The target is the septum formation inhibitor Maf from a Dehalococcoidia bacterium, possibly just one domain: MSRLSREKAEASMVNGIVGTILAADTTVVLDGEVMGKPATRHEAKHMLLKLQGRVHSVVTGVTVRGIMGANFVTASRATSVHVRDFSESEMELYLDSGTPMDRAGAYGVQDMPFNPVTKMDGCYLNVVGLPLCTVVSLMEKVGTVLKLHPRLRVPYFDRCDGCELGCREA

The starting design is a 79-residue minibinder: SPDITAEPEILPNGRTVLIARDADGDVLLIIAMDGEHASGPPKSPAERRRRLRRWRRFPLFNFALFDIDTPRRRLRRRQ

Co-folded model of the target and the binder:
């Protein structure tokens, strides 16, 4: 995860565009097995069948490179995610949408009406793919200040312990 | 910040990024979040539109809710 996000950050330096680079790479881990994005509909269905009714880990690696330096700073974060059972018909409809093909583990927590996740233990934004607490911390290390507006809310999921950024109601 | 705009772009190497710019058009932040299987330039205009549209499904990229201050911006204010 951290190596992949670093490689993604390096690849994003093309075109001579100069700016702070933020790269993130999210993967799903079930029983120690890493699940990336599915290559085929069949693989996506297989992933959904393996995940349904179970708890898995979502791990996001984040890499930041600042304008002034060549150094990359990298960190990762994990969140436990509980997946509901799916009927055959709703799974086929979700697969037909094509949305699963662009998501690690063949699902996105924000995908509606499919709504695959019943509970998570940790950071919702980590599961979405951009853990803001980690992002802000890494950006500070490269001299870029990212300030979140006080009205930013993460509406209904539990906050992770130690969240500094107001992934909380105020 | 309302003076920050962000638009998705596809780089020549085929990677899709989100680029946040200030009111002067200067790049503040480049965000790369596409997956490993998204490789190479898009093979059709429909595929290009699909890749770019996917970035709009990240609700966190409403940059009206963010302010970004970089070392380059601070140096410019001091000059």
């Amino acid at each position: 995860m951290s190596r992949l996000s670093r490689e993604k950050a390096e690849a994003s330096m093309v075109n001579g565009i100069v700016g702070t680079i933020l790269a993130a790479d999210t993967t799903v881990v079930l029983d120690g097995e890493v699940m990336g994005k599915p290559a085929t509909r069949h693989e996506a269905k297989h992933m959904l069948l393996k995940l349904q009714g179970r708890v898995h880990s979502v791990v996001t690696g984040v890499t930041v490179r600042g304008i002034m330096g060549a150094n990359f700073v990298t960190a990762s974060r994990a969140t436990s995610v509980h997946v509901r059972d799916f009927s055959e018909s709703e799974m086929e409809l979700y697969l037909d949408s094509g949305t699963p093909m662009d998501r690690a583990g063949a699902y996105g927590v924000q995908d509606m009406p499919f709504n695959p996740v019943t509970k998570m233990d940790g950071c919702y934004l980590n599961v979405v793919g951009l853990p803001l607490c980690t992002v802000v911390s890494l950006m500070e290390k490269v001299g870029t200040v990212l300030k979140l507006h006080p009205r930013l809310r993460v509406p209904y999921f539990d906050r992770c312990d130690g969240c500094e950024l107001g992934c909380r109601e105020a | 910040s309302p003076d920050i705009t962000a638009e998705p772009e596809i780089l020549p190497n085929g990677r899709t990024v989100l680029i946040a710019r200030d009111a002067d058009g200067d790049v503040l932040l480049i965000i790369a979040m596409d997956g490993e299987h998204a490789s190479g330039p898009p093979k059709s205009p429909a595929e290009r539109r699909r890749r770019l549209r996917r970035w709009r499904r990240f609700p966190l990229f409403n940059f009206a809710l963010f302010d970004i201050d970089t070392p380059r911006r601070r140096l410019r204010r001091r000059q």

The binder initially pairs its third strand with the target backbone at T20, L22 and A24, and its fourth strand at target V145 and K147. Its first helix rests on a hydrophobic patch formed by target L125, V128 and L130. All structures and outcomes here are computed, and none has been tested experimentally.

## Variant 1: P59V/N62M/T70D

The predicted consequence of P59V/N62M/T70D for complex formation is a gain, making this the current lead. In the first helix, N62 has no stable partner, whereas M62 packs against target L132, plausibly a better match for that nonpolar surface. Position 59 makes no steady contact and loop position 70 only grazes the target, before and after. The pose also shifts, so methionine cannot take sole credit.

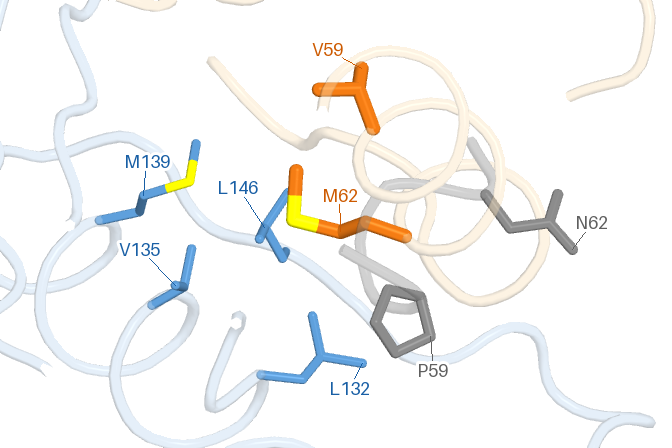
N62M and P59V near target L132 and V135, with the old binder overlaid on the new pose, old side chains gray, new ones orange and target residues blue. These views use one predicted model apiece and draw its polar contacts as dashes; the description keeps to bonds found in a majority of the models.

## Variant 2: L29H/F58V/M62F

One would expect L29H/F58V/M62F to bind far more weakly than the current lead. On the third strand, H29 keeps target M139 but loses T20 and L22, while in the helix V58 loses target G129 and F62 adds L130. A polar histidine at a largely hydrophobic site is one likely cost.

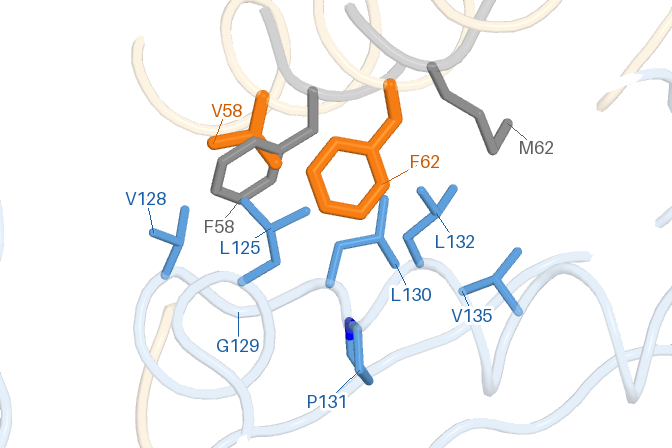
M62F and F58V beside target V128, G129, L130 and L132.

## Variant 3: M33G/F58L/P71E

Predicted engagement intensifies with M33G/F58L/P71E, and these edits carry forward. In the second helix, E71 reaches target M68, where proline had no steady contact. L58 keeps only L130 of phenylalanine's three target partners, and G33 in the loop merely brushes target S12. The contacts do not single out a cause.

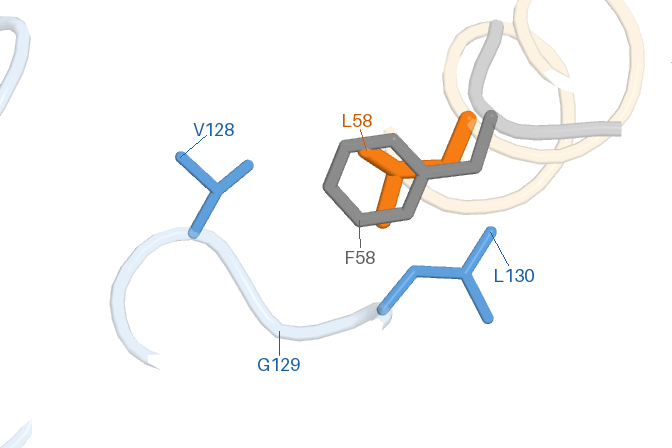
F58L beside target V128, G129 and L130.

## Variant 4: A64V/L65S/R72K

A64V/L65S/R72K is modelled to bind less strongly than the current lead. At the end of the first helix, S65 keeps the backbone hydrogen bond to target H149 but gives up leucine's packing against L152 and V154, a plausible penalty. K72 loses arginine's bond to the target V18 backbone, and position 64 stays marginal.

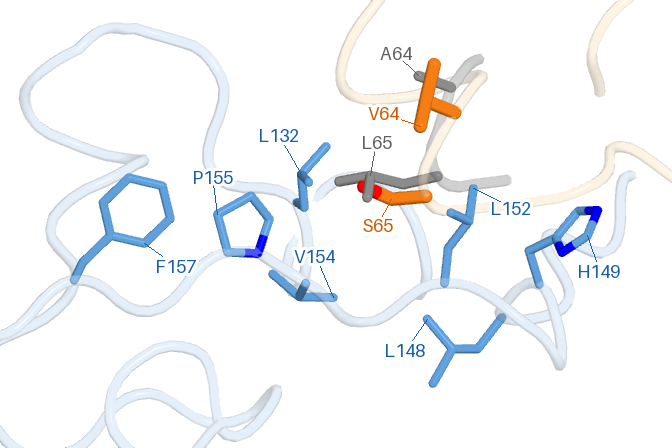
L65S and A64V near target H149, L152 and V154.

## Variant 5: L58F/F61H

L58F/F61H makes little difference to predicted complex formation, so the lead stands. F58 adds target L125 and V128 to its L130 contact, while H61 trades target L125 and L132 for P155. The two helix edits may offset each other.

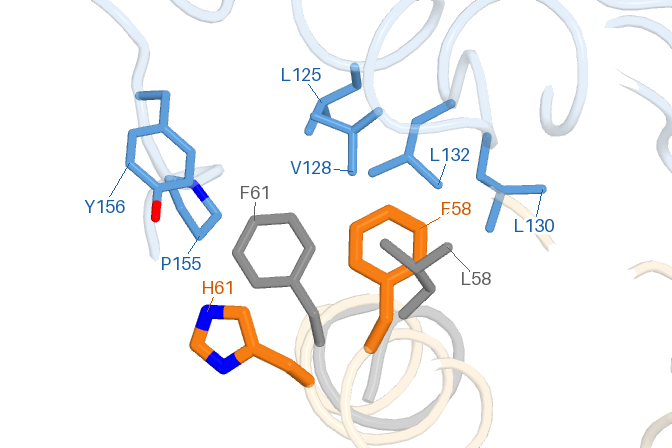
L58F and F61H among target L125, V128, L130, L132 and P155.

## Variant 6: S39W/E71Y

Expect weaker binding from S39W/E71Y than from the current lead. Loop residue S39 lies against target G36 and K37, but tryptophan finds no stable partner. Y71 leaves target M68 and only skims G143. Neither large ring turns its extra surface into packing.

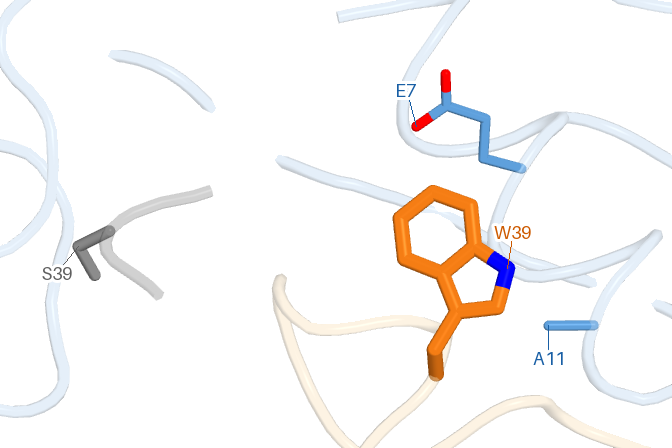
S39W with target E7 and A11, the old binder overlaid on the new pose.

## Variant 7: S39N/F66Y/D69E

Computed engagement is essentially unchanged with S39N/F66Y/D69E, which is not kept. On the fourth strand, Y66 retains all of phenylalanine's target partners except L165. E69 preserves the bond to target V145, which needs only backbone atoms. N39 loosens the contacts with target G36 and K37, suggesting they are not essential.

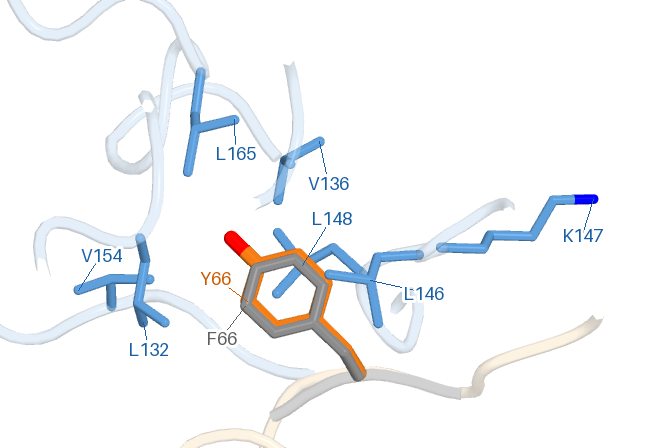
F66Y near target V136, L146, L148 and L165.

## Variant 8: D70L/E71N/R74F

D70L/E71N/R74F binds less strongly than the current lead in the prediction. L70 keeps target T144 but loses I67, and N71 loses target M68. F74 picks up that methionine but cannot make arginine's hydrogen bond to the target G143 backbone. Hydrophobic replacements seem a poor trade around the start of the second helix.

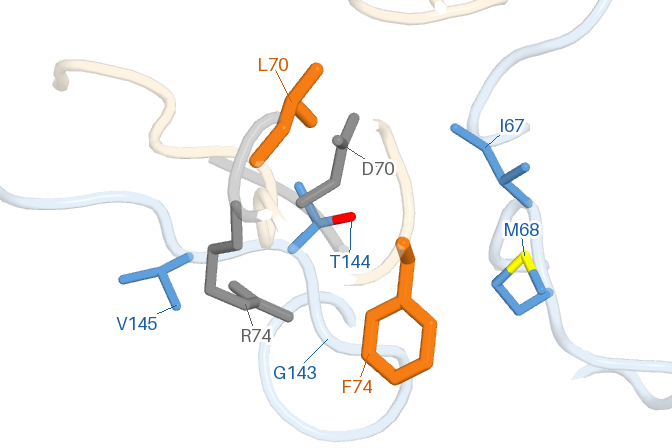
D70L and R74F near target I67, M68, G143 and T144.

## Variant 9: E36W/L65E

For E36W/L65E, the predicted result is a large loss in complex formation. E65 abandons target L152 and V154, and its backbone bond moves from H149 to R151. Nearby, binder D67 loses its pairing with target K147. A charge on this hydrophobic patch may unsettle the fourth strand, though W36 also loses a loop backbone bond to target K8.

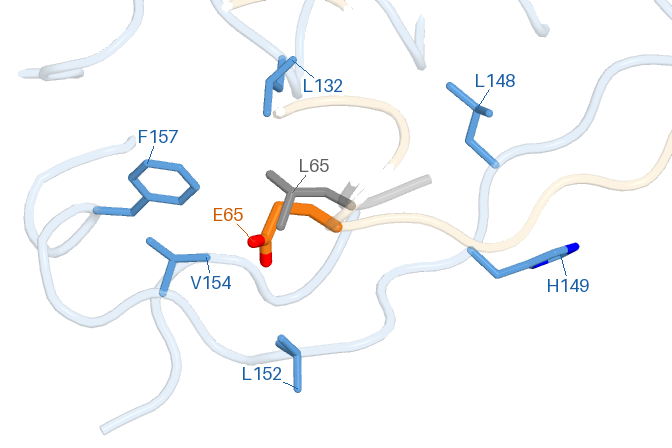
L65E beside target H149, L152 and V154.

## Variant 10: N13K/H37N/D69G

One would expect N13K/H37N/D69G to hold the target more weakly than the current lead does. In the loops, K13 loses asparagine's bond to the target A11 backbone, and N37 keeps target K37 but loses A104. G69 still pairs with target V145, although glycine generally destabilizes strands. Any of the three could contribute.

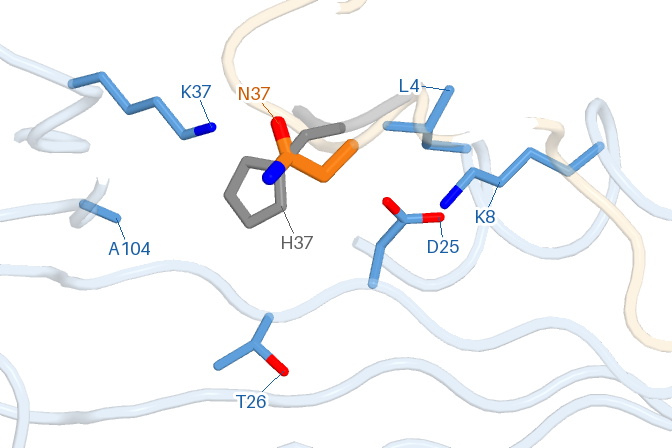
H37N near target D25, K37 and A104.

## Variant 11: L29M/I68V

Modelled engagement strengthens with L29M/I68V, which becomes the current lead. M29 touches the same target residues as leucine (T20, L22 and M139), and V68 keeps target L146 while losing T144. Binder L28 gains a backbone bond to target T20, and binder I31 regains target L22. Flexible methionine may let the third strand settle better.

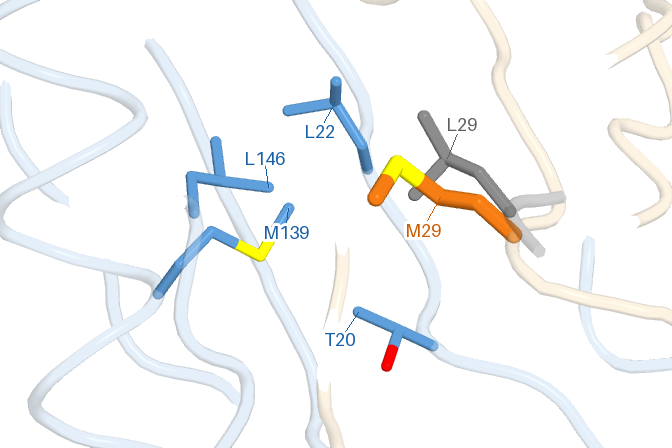
L29M among target T20, L22 and M139.

## Variant 12: I31V/H37W

I31V/H37W is computed to bind less strongly than the current lead. In that lead, H37 nestles among target T26, V28, R103, A104 and Y107, hydrogen bonding to the A104 backbone. Tryptophan, perhaps too bulky, loses this arrangement. The shorter V31 also draws back from target L22.

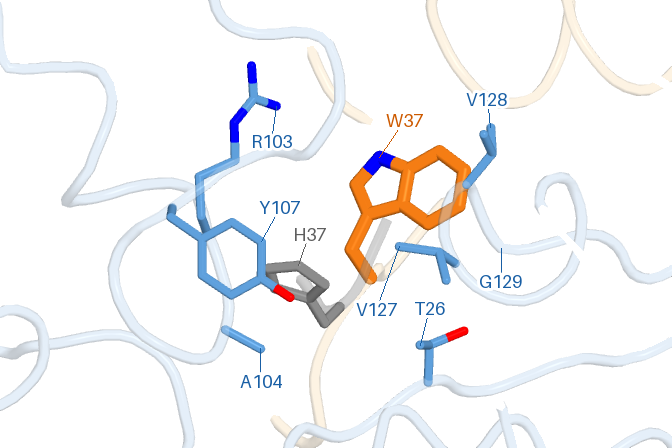
H37W near target T26, R103, A104 and Y107.

## Variant 13: L28S/I31V/H37Q

L28S/I31V/H37Q has no clear effect on predicted complex formation, and the lead stays. S28 loses the backbone bond to target T20, and V31 again only grazes target L22. Q37 leaves histidine's site but finds target K8 and D25, which may compensate. Since I31V is tolerated here, tryptophan is the likelier cause of the previous loss.

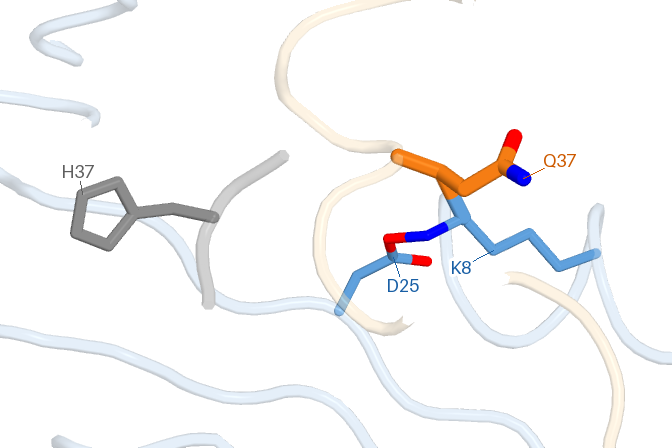
H37Q with target K8 and D25, the old binder overlaid on the new pose.

## Variant 14: I30L/R72L

I30L/R72L is expected to bind about as tightly as the current lead and is not adopted. L30 keeps both backbone bonds, to target T20 and L22, while swapping an I21 contact for G19. L72 still touches target I67 but loses the bond to V18, which therefore looks dispensable.

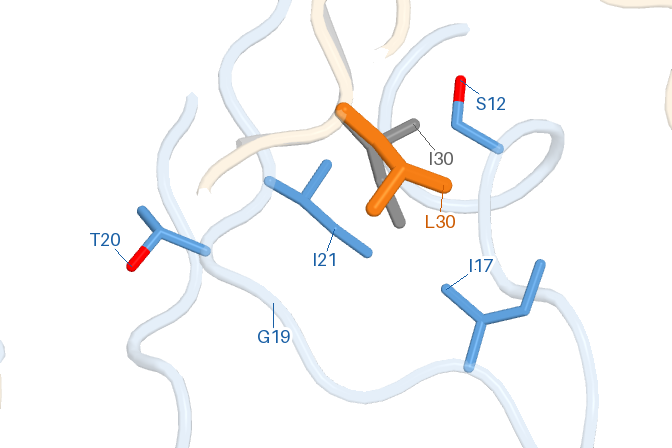
I30L beside target I17, G19, T20 and I21.

## Variant 15: K43A/A64R/F66L

Predicted engagement wanes with K43A/A64R/F66L. L66 holds target L146 and L148 but loses V136 and K147, suggesting that an aromatic ring fills this site better. A43 also loses a loop hydrogen bond to the target P38 backbone, while R64 remains peripheral.

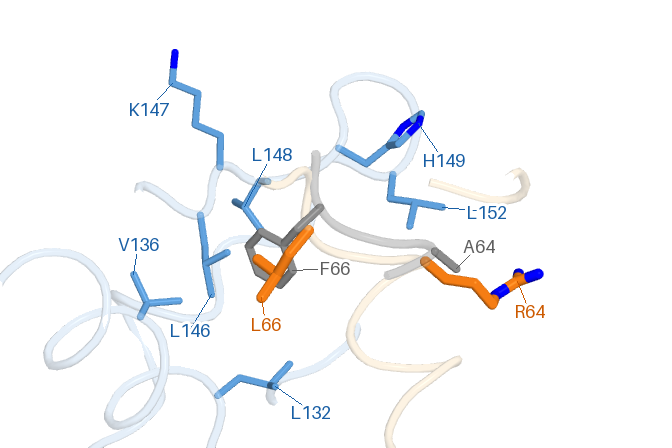
F66L and A64R near target V136, L146, L148 and L152.

## Variant 16: M29L/D69E

Modelled binding is weaker for M29L/D69E than for the current lead. Both positions keep their contacts, so these offer no explanation, although binder R72 loses target V18 and I67. D69E was part of a neutral variant earlier, which tentatively points to the loss of methionine.

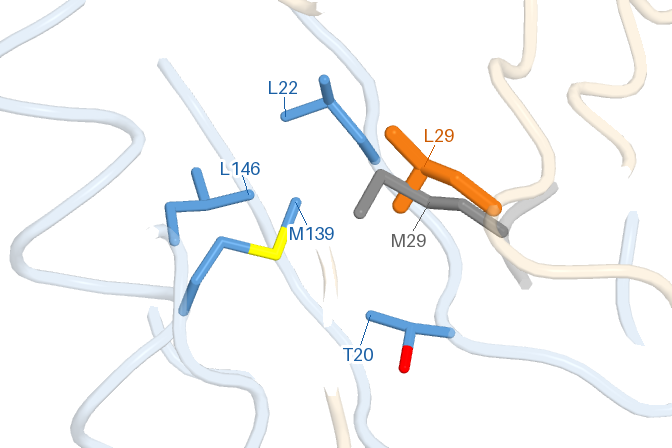
M29L among target T20, L22 and M139.

## The overall best design

The best design carries L29M/M33G/F58L/P59V/N62M/I68V/T70D/P71E, from variants 1, 3 and 11. It is predicted to bind far better than the start, with a confidently modelled interface.

Its sequence is: SPDITAEPEILPNGRTVLIARDADGDVLMIIAGDGEHASGPPKSPAERRRRLRRWRRLVLFMFALFDVDDERRRLRRRQ

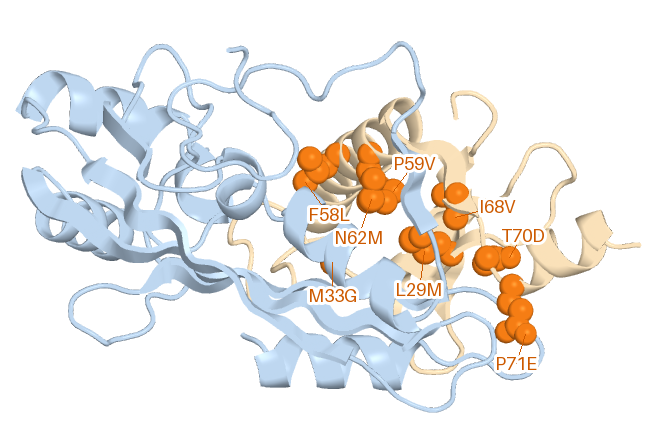
The final complex, with the target pale blue, the binder pale orange and side chains that differ from the start as orange spheres.

The predictions favor a binder that keeps two stretches of backbone pairing: binder 28 to 32 along target T20 to A24, and binder 65 to 69 along target V145 to H149. Around them they favor hydrophobic side chains: methionine at 29 against target L22 and M139, isoleucine or leucine at 30, leucine at 65 near target V154, and phenylalanine or tyrosine at 66 reaching target V136. In the first helix, L58, F61 and M62 cover the patch around target L130 and L132.

Elsewhere on the binder they favor polar residues, including N13, E36, histidine or glutamine at 37, E71 and R74. They disfavor histidine at 29, serine or glutamate at 65, leucine at 66, and tryptophan at loop positions 36, 37 and 39. Every variant combines edits, so each of these single-position preferences remains an inference.